User: The target is a TPM domain-containing protein from Ignatzschineria: MSLSFQVIASLKKSLFRVSALLLVAGLSLSSPIASAQSVPIDNFKNCLIERTSDVDRVELAQWVYLAISSHPHLVAYSAITPAERRLMNQRVARLYERLVTQDCKIALVMLVVTDQVEEGMEVGFSALGEIAMLSLY

The starting design is an 87-residue minibinder: SKLQELFQKFEEIIEMEIDDDDELVDAVAEVLEEFEDEEDFEELIEIGEKFVKMYAASKGLSDTKEEIKEALRNLLGLEEERARRRQ

Here is the predicted structure of the unmutated complex.
């Protein structure tokens, strides 16, 4: 009739964990060993690929170039202005926001459910970055 | 299947638009009690925990019922795949 105490205790434990996961950060966390990927990670990765246009990918590739060109060893060879860098940063930030809060939010929720947000974000955006660089050819 | 029946009950909870965490837990516990005699009840409890996480996370990102139902459909797919692999 009632397993409610054990079920309620288990469910409350799960709720405490969810509040901590809604603040996702760590695009810079990389995993050199990503040979085995779970279904939620694959779904998020595929969503990022499906929901980016050729224009989005070219813009992302341009942003990567701008980031590289700002390196202390390279900056003197660049004519890119601070205003151009800021505009490109804004475009990429809007792309990121759209993907995470609109286009692929359900896939992100599944990463939350399976405790795979950090790995999933890293795998997904690394794959998107690779495809964006390939779009230059 | 019993997963389909359980998930139909979870969809009903989504329709209730519960905002309070304690009310959500109570509603899910009540649904799970309907399945307490099932051989794999412990797995159904785990699924209930995942539903609570899914619902709370979805409300943090969006409060539209249609998007939460889409997330529920994705969770059902994951659990059906998991059940298939146990055979």
């Amino acid at each position: 009739m009632s397993l409610s105490f054990q079920v309620i205790a288990s469910l409350k434990k799960s709720l405490f964990r969810v509040s901590a996961l809604l603040l996702v950060a760590g695009l810079s966390l990389s995993s050199p060993i990503a040979s085995a990927q779970s279904v939620p990670i694959d779904n998020f990765k595929n969503c990022l690929i499906e929901r980016t246009s050729d224009v989005d990918r070219v813009e992302l590739a341009q942003w990567v170039y701008l980031a590289i060109s700002s390196h202390p060893h390279l900056v003197a060879y660049s004519a890119i202005t601070p205003a151009e860098r800021r505009l490109m940063n804004q475009r990429v930030a809007r792309l990121y926001e759209r993907l995470v809060t609109q286009d692929c939010k359900i896939a992100l929720v599944m990463l939350v459910v399976t405790d795979q947000v950090e790995e999933g974000m890293e795998v997904g955006f690394s794959a998107l970055g690779e495809i964006a660089m390939l779009s230059l050819y | 299947s019993k997963l389909q029946e359980l998930f139909q009950k979870f969809e009903e909870i989504i329709e209730m638009e519960i905002d309070d965490d304690d009310e959500l837990v109570d509603a899910v516990a009540e649904v799970l009690e309907e399945f307490e005699d099932e051989e794999d009840f412990e797995e159904l409890i785990e699924i209930g925990e995942k539903f609570v996480k899914m619902y709370a996370a979805s409300k943090g990102l969006s409060d539209t019922k249609e998007e939460i139902k889409e997330a529920l459909r994705n969770l059902l797919g994951l659990e059906e795949e998991r059940a298939r692999r146990r055979q």

How does it sit on the target?

Model: All structures and binding effects here are computed, with no experiment behind them. Binder V25, V28 and V52 cover a hydrophobic helical stripe made of target I8, L11 and L15. Binder M54, A57, N74 and L78 meet a second patch around target V109, M110, V113 and P40. Binder E33 and E49 hydrogen-bond to target S4 and S10, while binder K53 and E67 form salt bridges with target D115 and K105.

User: Would E33N/V52N/L78S be predicted to mature affinity?

Model: No, predicted affinity erodes sharply. The mutant cannot be placed reliably, so its contacts are unknown. Polar groups probably make poor substitutes for V52 against target L11 and L15, and for L78 against target V39 and P40. E33's hydrogen bond is also at stake.

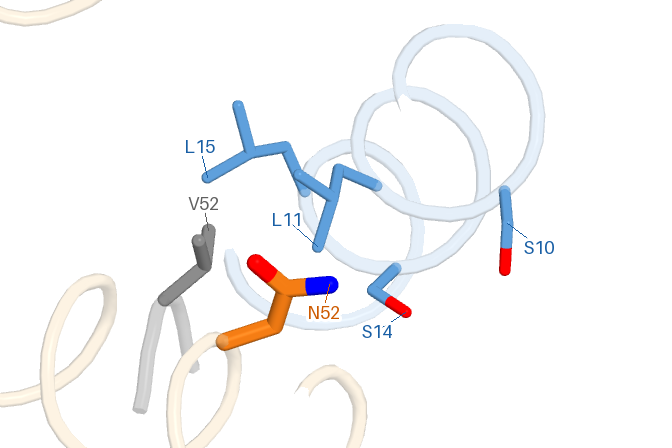
V52N on the earlier pose, with the old side chain gray, the new one orange, and target S10, L11, S14 and L15 blue. In every panel, a dashed line is a polar contact in that particular model; the description keeps to bonds found in a majority of the models.

User: Characterise the effect of L75F on binding.

Model: Very unfavourable: predicted binding suffers greatly. L75, in helix 4, only grazes target M110 and V113. The mutant has no dependable placement, so contacts cannot explain the loss.

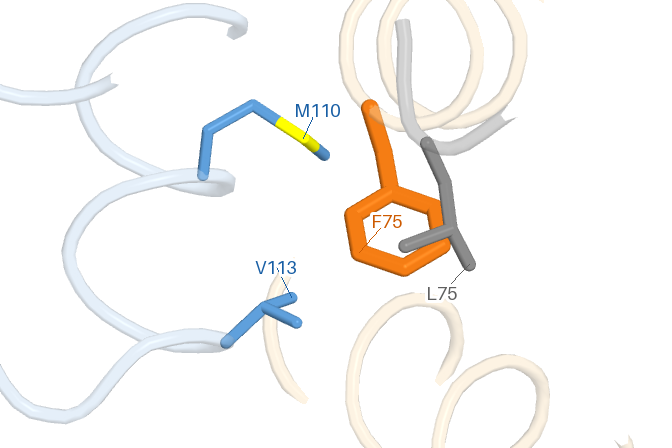
L75F on the earlier pose, beside target M110 and V113.

User: Say what V25I/A29G/E67R does to the interaction.

Model: It greatly loosens the modelled interaction, leaving the binding position uncertain. Arginine puts a positive charge where E67 pairs with target K105, suggesting repulsion. Glycine may also destabilise helix 2, and isoleucine may crowd the stripe.

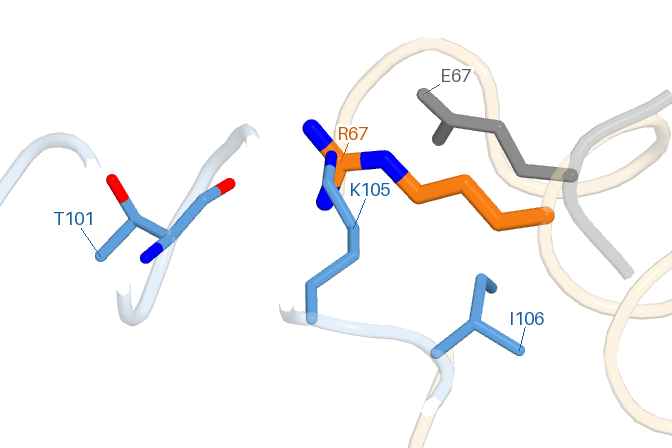
E67R on the earlier pose, with target T101, K105 and I106.

User: Does S62Q leave predicted binding intact?

Model: No, it is predicted to impair binding. Serine and glutamine alike just brush target K105 from a binder loop. The binder shifts, for no reason evident in that contact.

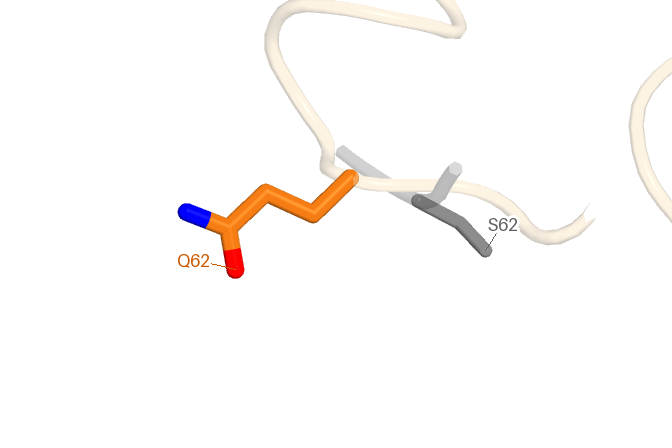
S62Q, with the old binder overlaid on the new pose.

User: What is the expected effect of L78V?

Model: It is expected to diminish binding greatly. Leucine rests against target V39 and P40, whereas valine scarcely reaches P40. Helix 4 seems to need the longer side chain here, and a new contact between binder M54 and target V109 does not compensate.

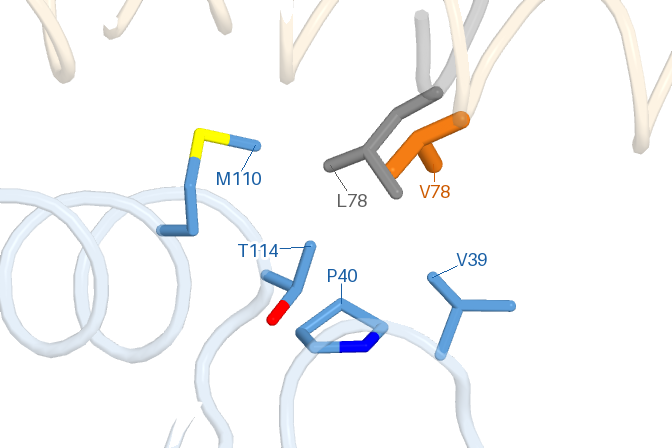
L78V with target V39, P40, M110 and T114.

User: Claim: I68M and the starting design are predicted to bind about equally. True or false?

Model: False; the mutant is predicted to bind better and becomes the best design so far. Neither residue at this helix 4 position steadily touches the target, so methionine may act through the binder's own packing. Binder M54 gains target V109, but that also happens with L78V and is not explanation enough.

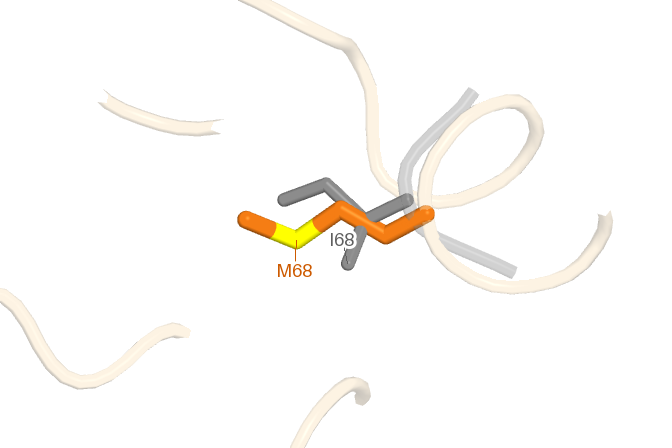
I68M, with no target residue close enough to draw.

User: With I68M carried forward, would A56L count as affinity-maturing?

Model: No, it erodes predicted affinity. Alanine in helix 3 fits against target V18, while leucine finds no lasting contact. Binder L75 and L78 gain target M110, but contacts with target I8 and L15 and the hydrogen bond to target S10 are lost. The spot probably suits a small side chain.

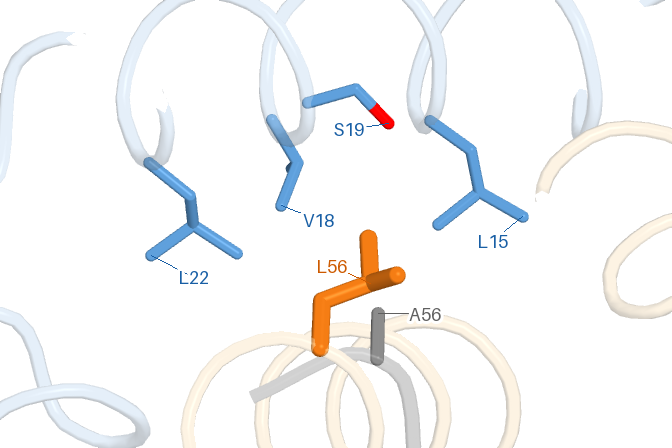
A56L with target L15, V18, S19 and L22.

User: How would you characterise E30A/D63L/L75F?

Model: Favourable: predicted binding improves, making this the best design so far. In the loop, D63L gives up a salt bridge to target K105 but still lies against it and adds target V109. F75 settles onto target M110 and V113, which leucine only grazes. Position 30 stays off the interface.

Fuller hydrophobic coverage plausibly helps. Yet L75F alone does badly in the starting design, so its value appears to depend on the other changes, and no single one earns the credit.

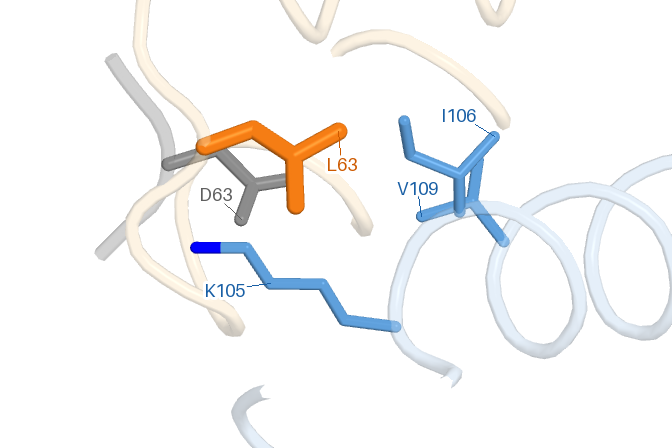
D63L with target K105, I106 and V109.

User: Building on that, what does S58F/L63I/N74M do to the interaction?

Model: It loosens the predicted interaction substantially. F58 gains a hold on target V109 as I63 loses it, and M74 meets target M110 as asparagine does. Binder V52 and L61 lose target L11 and L108, respectively. The added ring or altered branching may disturb the neighbouring fit.

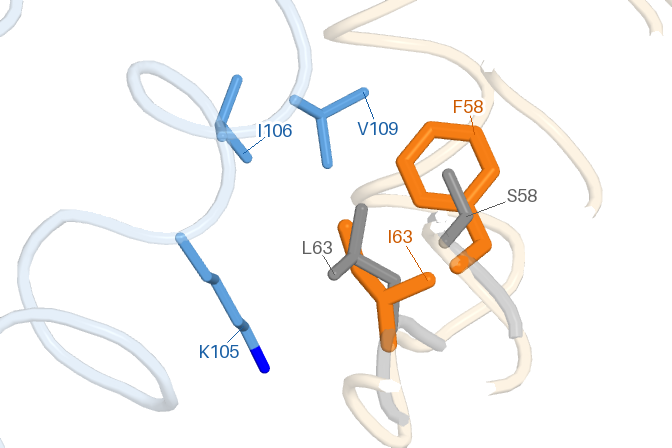
L63I and S58F with target K105, I106 and V109, the old binder overlaid on the new pose.

User: Does modelled binding survive G48Y/V52L/F75A intact?

Model: No, modelled binding is severely impaired. The binder moves, and neither Y48 nor L52 steadily touches the target, whereas V52 sits on target L11 and L15. A75 keeps only a trace of the ring's contact with target M110. Extra bulk at one patch and a gap at the other could both contribute.

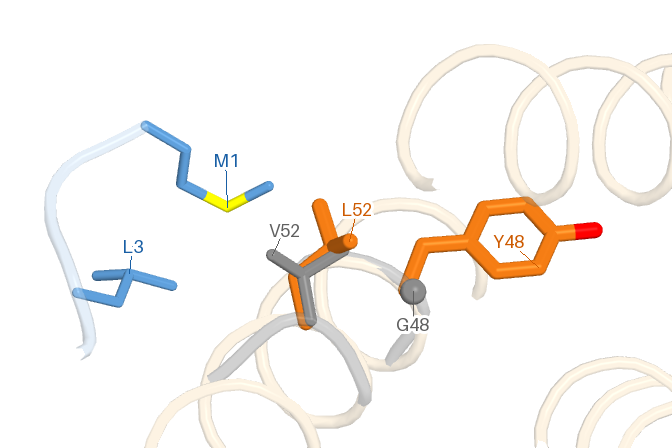
V52L and G48Y with target M1 and L3, the old binder overlaid on the new pose.

User: Briefly, what should I expect from A71D?

Model: Expect much weaker binding. Alanine in helix 4 lies at the edge of contact with target I106, V109 and M110. Aspartate presses against the latter two, while binder L61 and L63 lose target L108 and V109. Burying a charge among nonpolar groups probably costs more than the closer contact returns.

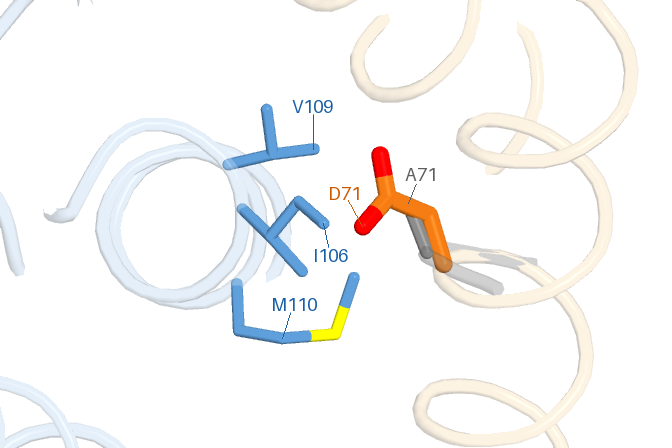
A71D with target I106, V109 and M110.

User: True or false: V25Y/E33S/L61P roughly matches the best design so far in predicted binding.

Model: False; the mutant is predicted to bind worse. V25 nestles among target I8, L11 and K12, but tyrosine loses these as the binder repositions. S33 drops a faint contact with target S4, and P61 trades target L108 for K105. Tyrosine may be too large, and proline may distort helix 3.

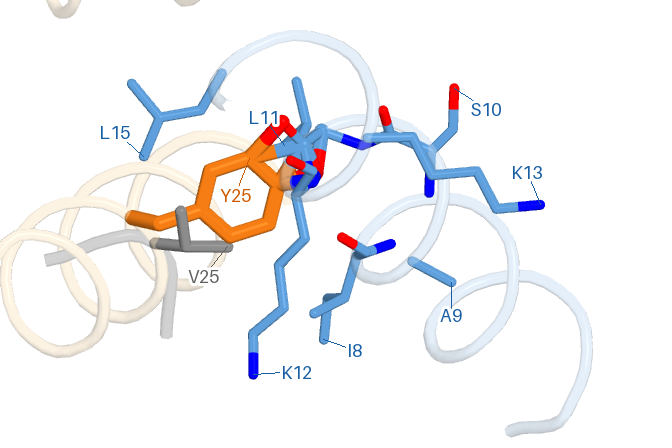
V25Y with target residues including I8, L11, K12 and L15.

User: Would V52E/A56L/A57L mature affinity in the predictions?

Model: No, computed affinity falls steeply. L57 keeps alanine's contacts with target V109 and V112, but E52 loses target L11 and L15, and L56 loses target V18. The binder shifts, shedding helix 2 contacts too. A charge facing the stripe is a likely liability, though A56L is already unfavourable alone.

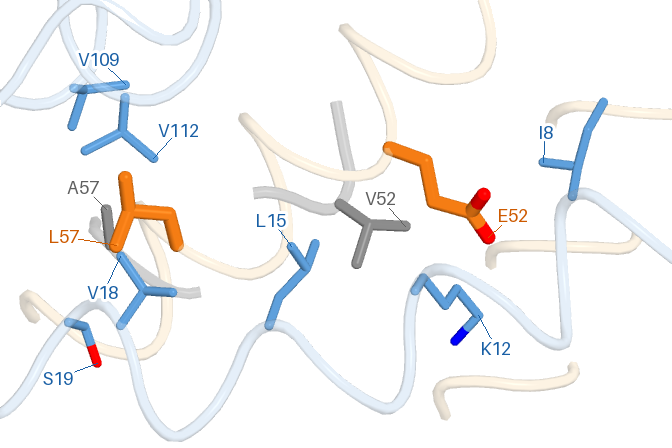
A57L and V52E with target residues including L15, V18, V109 and V112.

User: Characterise the effect of E36R/F41L/V52M.

Model: Neutral: predicted binding is about the same, and the changes are not kept. M52 preserves valine's contacts with target L11 and L15, perhaps because it is both nonpolar and flexible. Binder positions 36 and 41 both let go of target L3, suggesting that this edge is dispensable, although opposing effects could cancel.

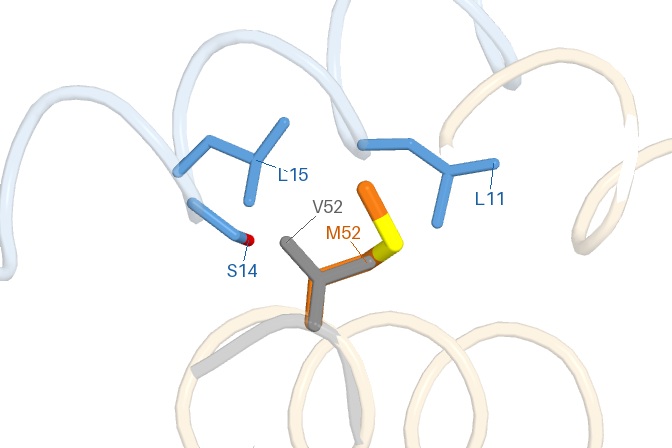
V52M with target L11, S14 and L15.

User: Say what E70H does to the interaction.

Model: It loosens the computed interaction. Both side chains lean on target I106 from helix 4, yet the binder moves, and its D21, V25 and V28 lose contacts along the stripe. The local contact does not explain why.

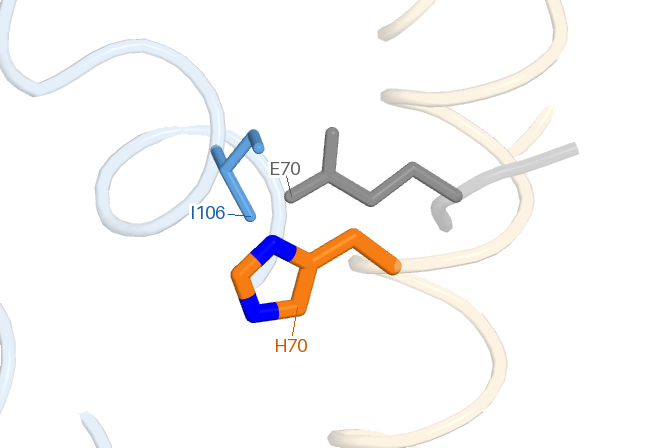
E70H beside target I106.

User: Does E42D/E49T/E67D leave predicted binding intact?

Model: No, predicted binding is impaired. T49 loses glutamate's hydrogen bond and packing with target S10. D67 keeps the salt bridge to target K105 but loses target I106, while position 42 has no steady contact either way. The shorter side chains at 49 and 67 may lack the reach.

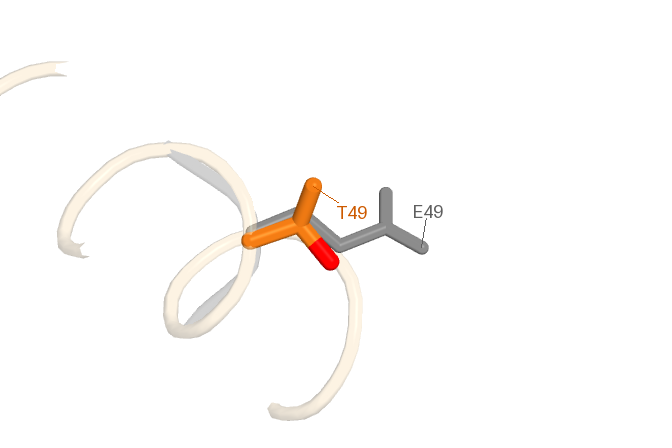
E49T, with the old binder overlaid on the new pose.

User: Which design is best overall?

Model: The one carrying E30A/D63L/I68M/L75F, which has a confidently modelled interface and is predicted to bind far better than the start: SKLQELFQKFEEIIEMEIDDDDELVDAVAAVLEEFEDEEDFEELIEIGEKFVKMYAASKGLSLTKEEMKEALRNFLGLEEERARRRQ

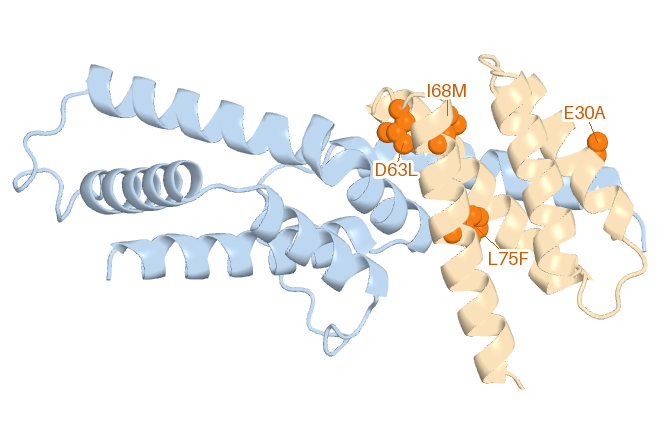
The final complex, with the target pale blue, the binder pale orange and side chains that differ from the start as orange spheres.

User: What does this target want from a binder?

Model: The predictions favour closely fitted nonpolar side chains on both patches. Along target I8, L11, L15 and V18, that means valines at binder 25, 28 and 52, with methionine apparently tolerated at 52, and a small alanine at 56. Around target L108 to V113, they favour binder M54, A57, L61, L63 and F75, with L78 long enough to reach target V39 and P40. L63 and F75 are supported only together, alongside A30 and M68, and M68 seems to help indirectly.

Among polar contacts, the favoured design keeps long side chains: binder E49 for target S10, K53 for target D115, and E67 for target K105. Binder S62 and E70 also fare better than their replacements, for unclear reasons.

Single changes argue against negative charge at binder 71, bulk at 56 and shortening at 78. Combined changes suggest, less firmly, avoiding polar residues at 52, large rings at 25, 48 and 58, proline at 61 and positive charge at 67.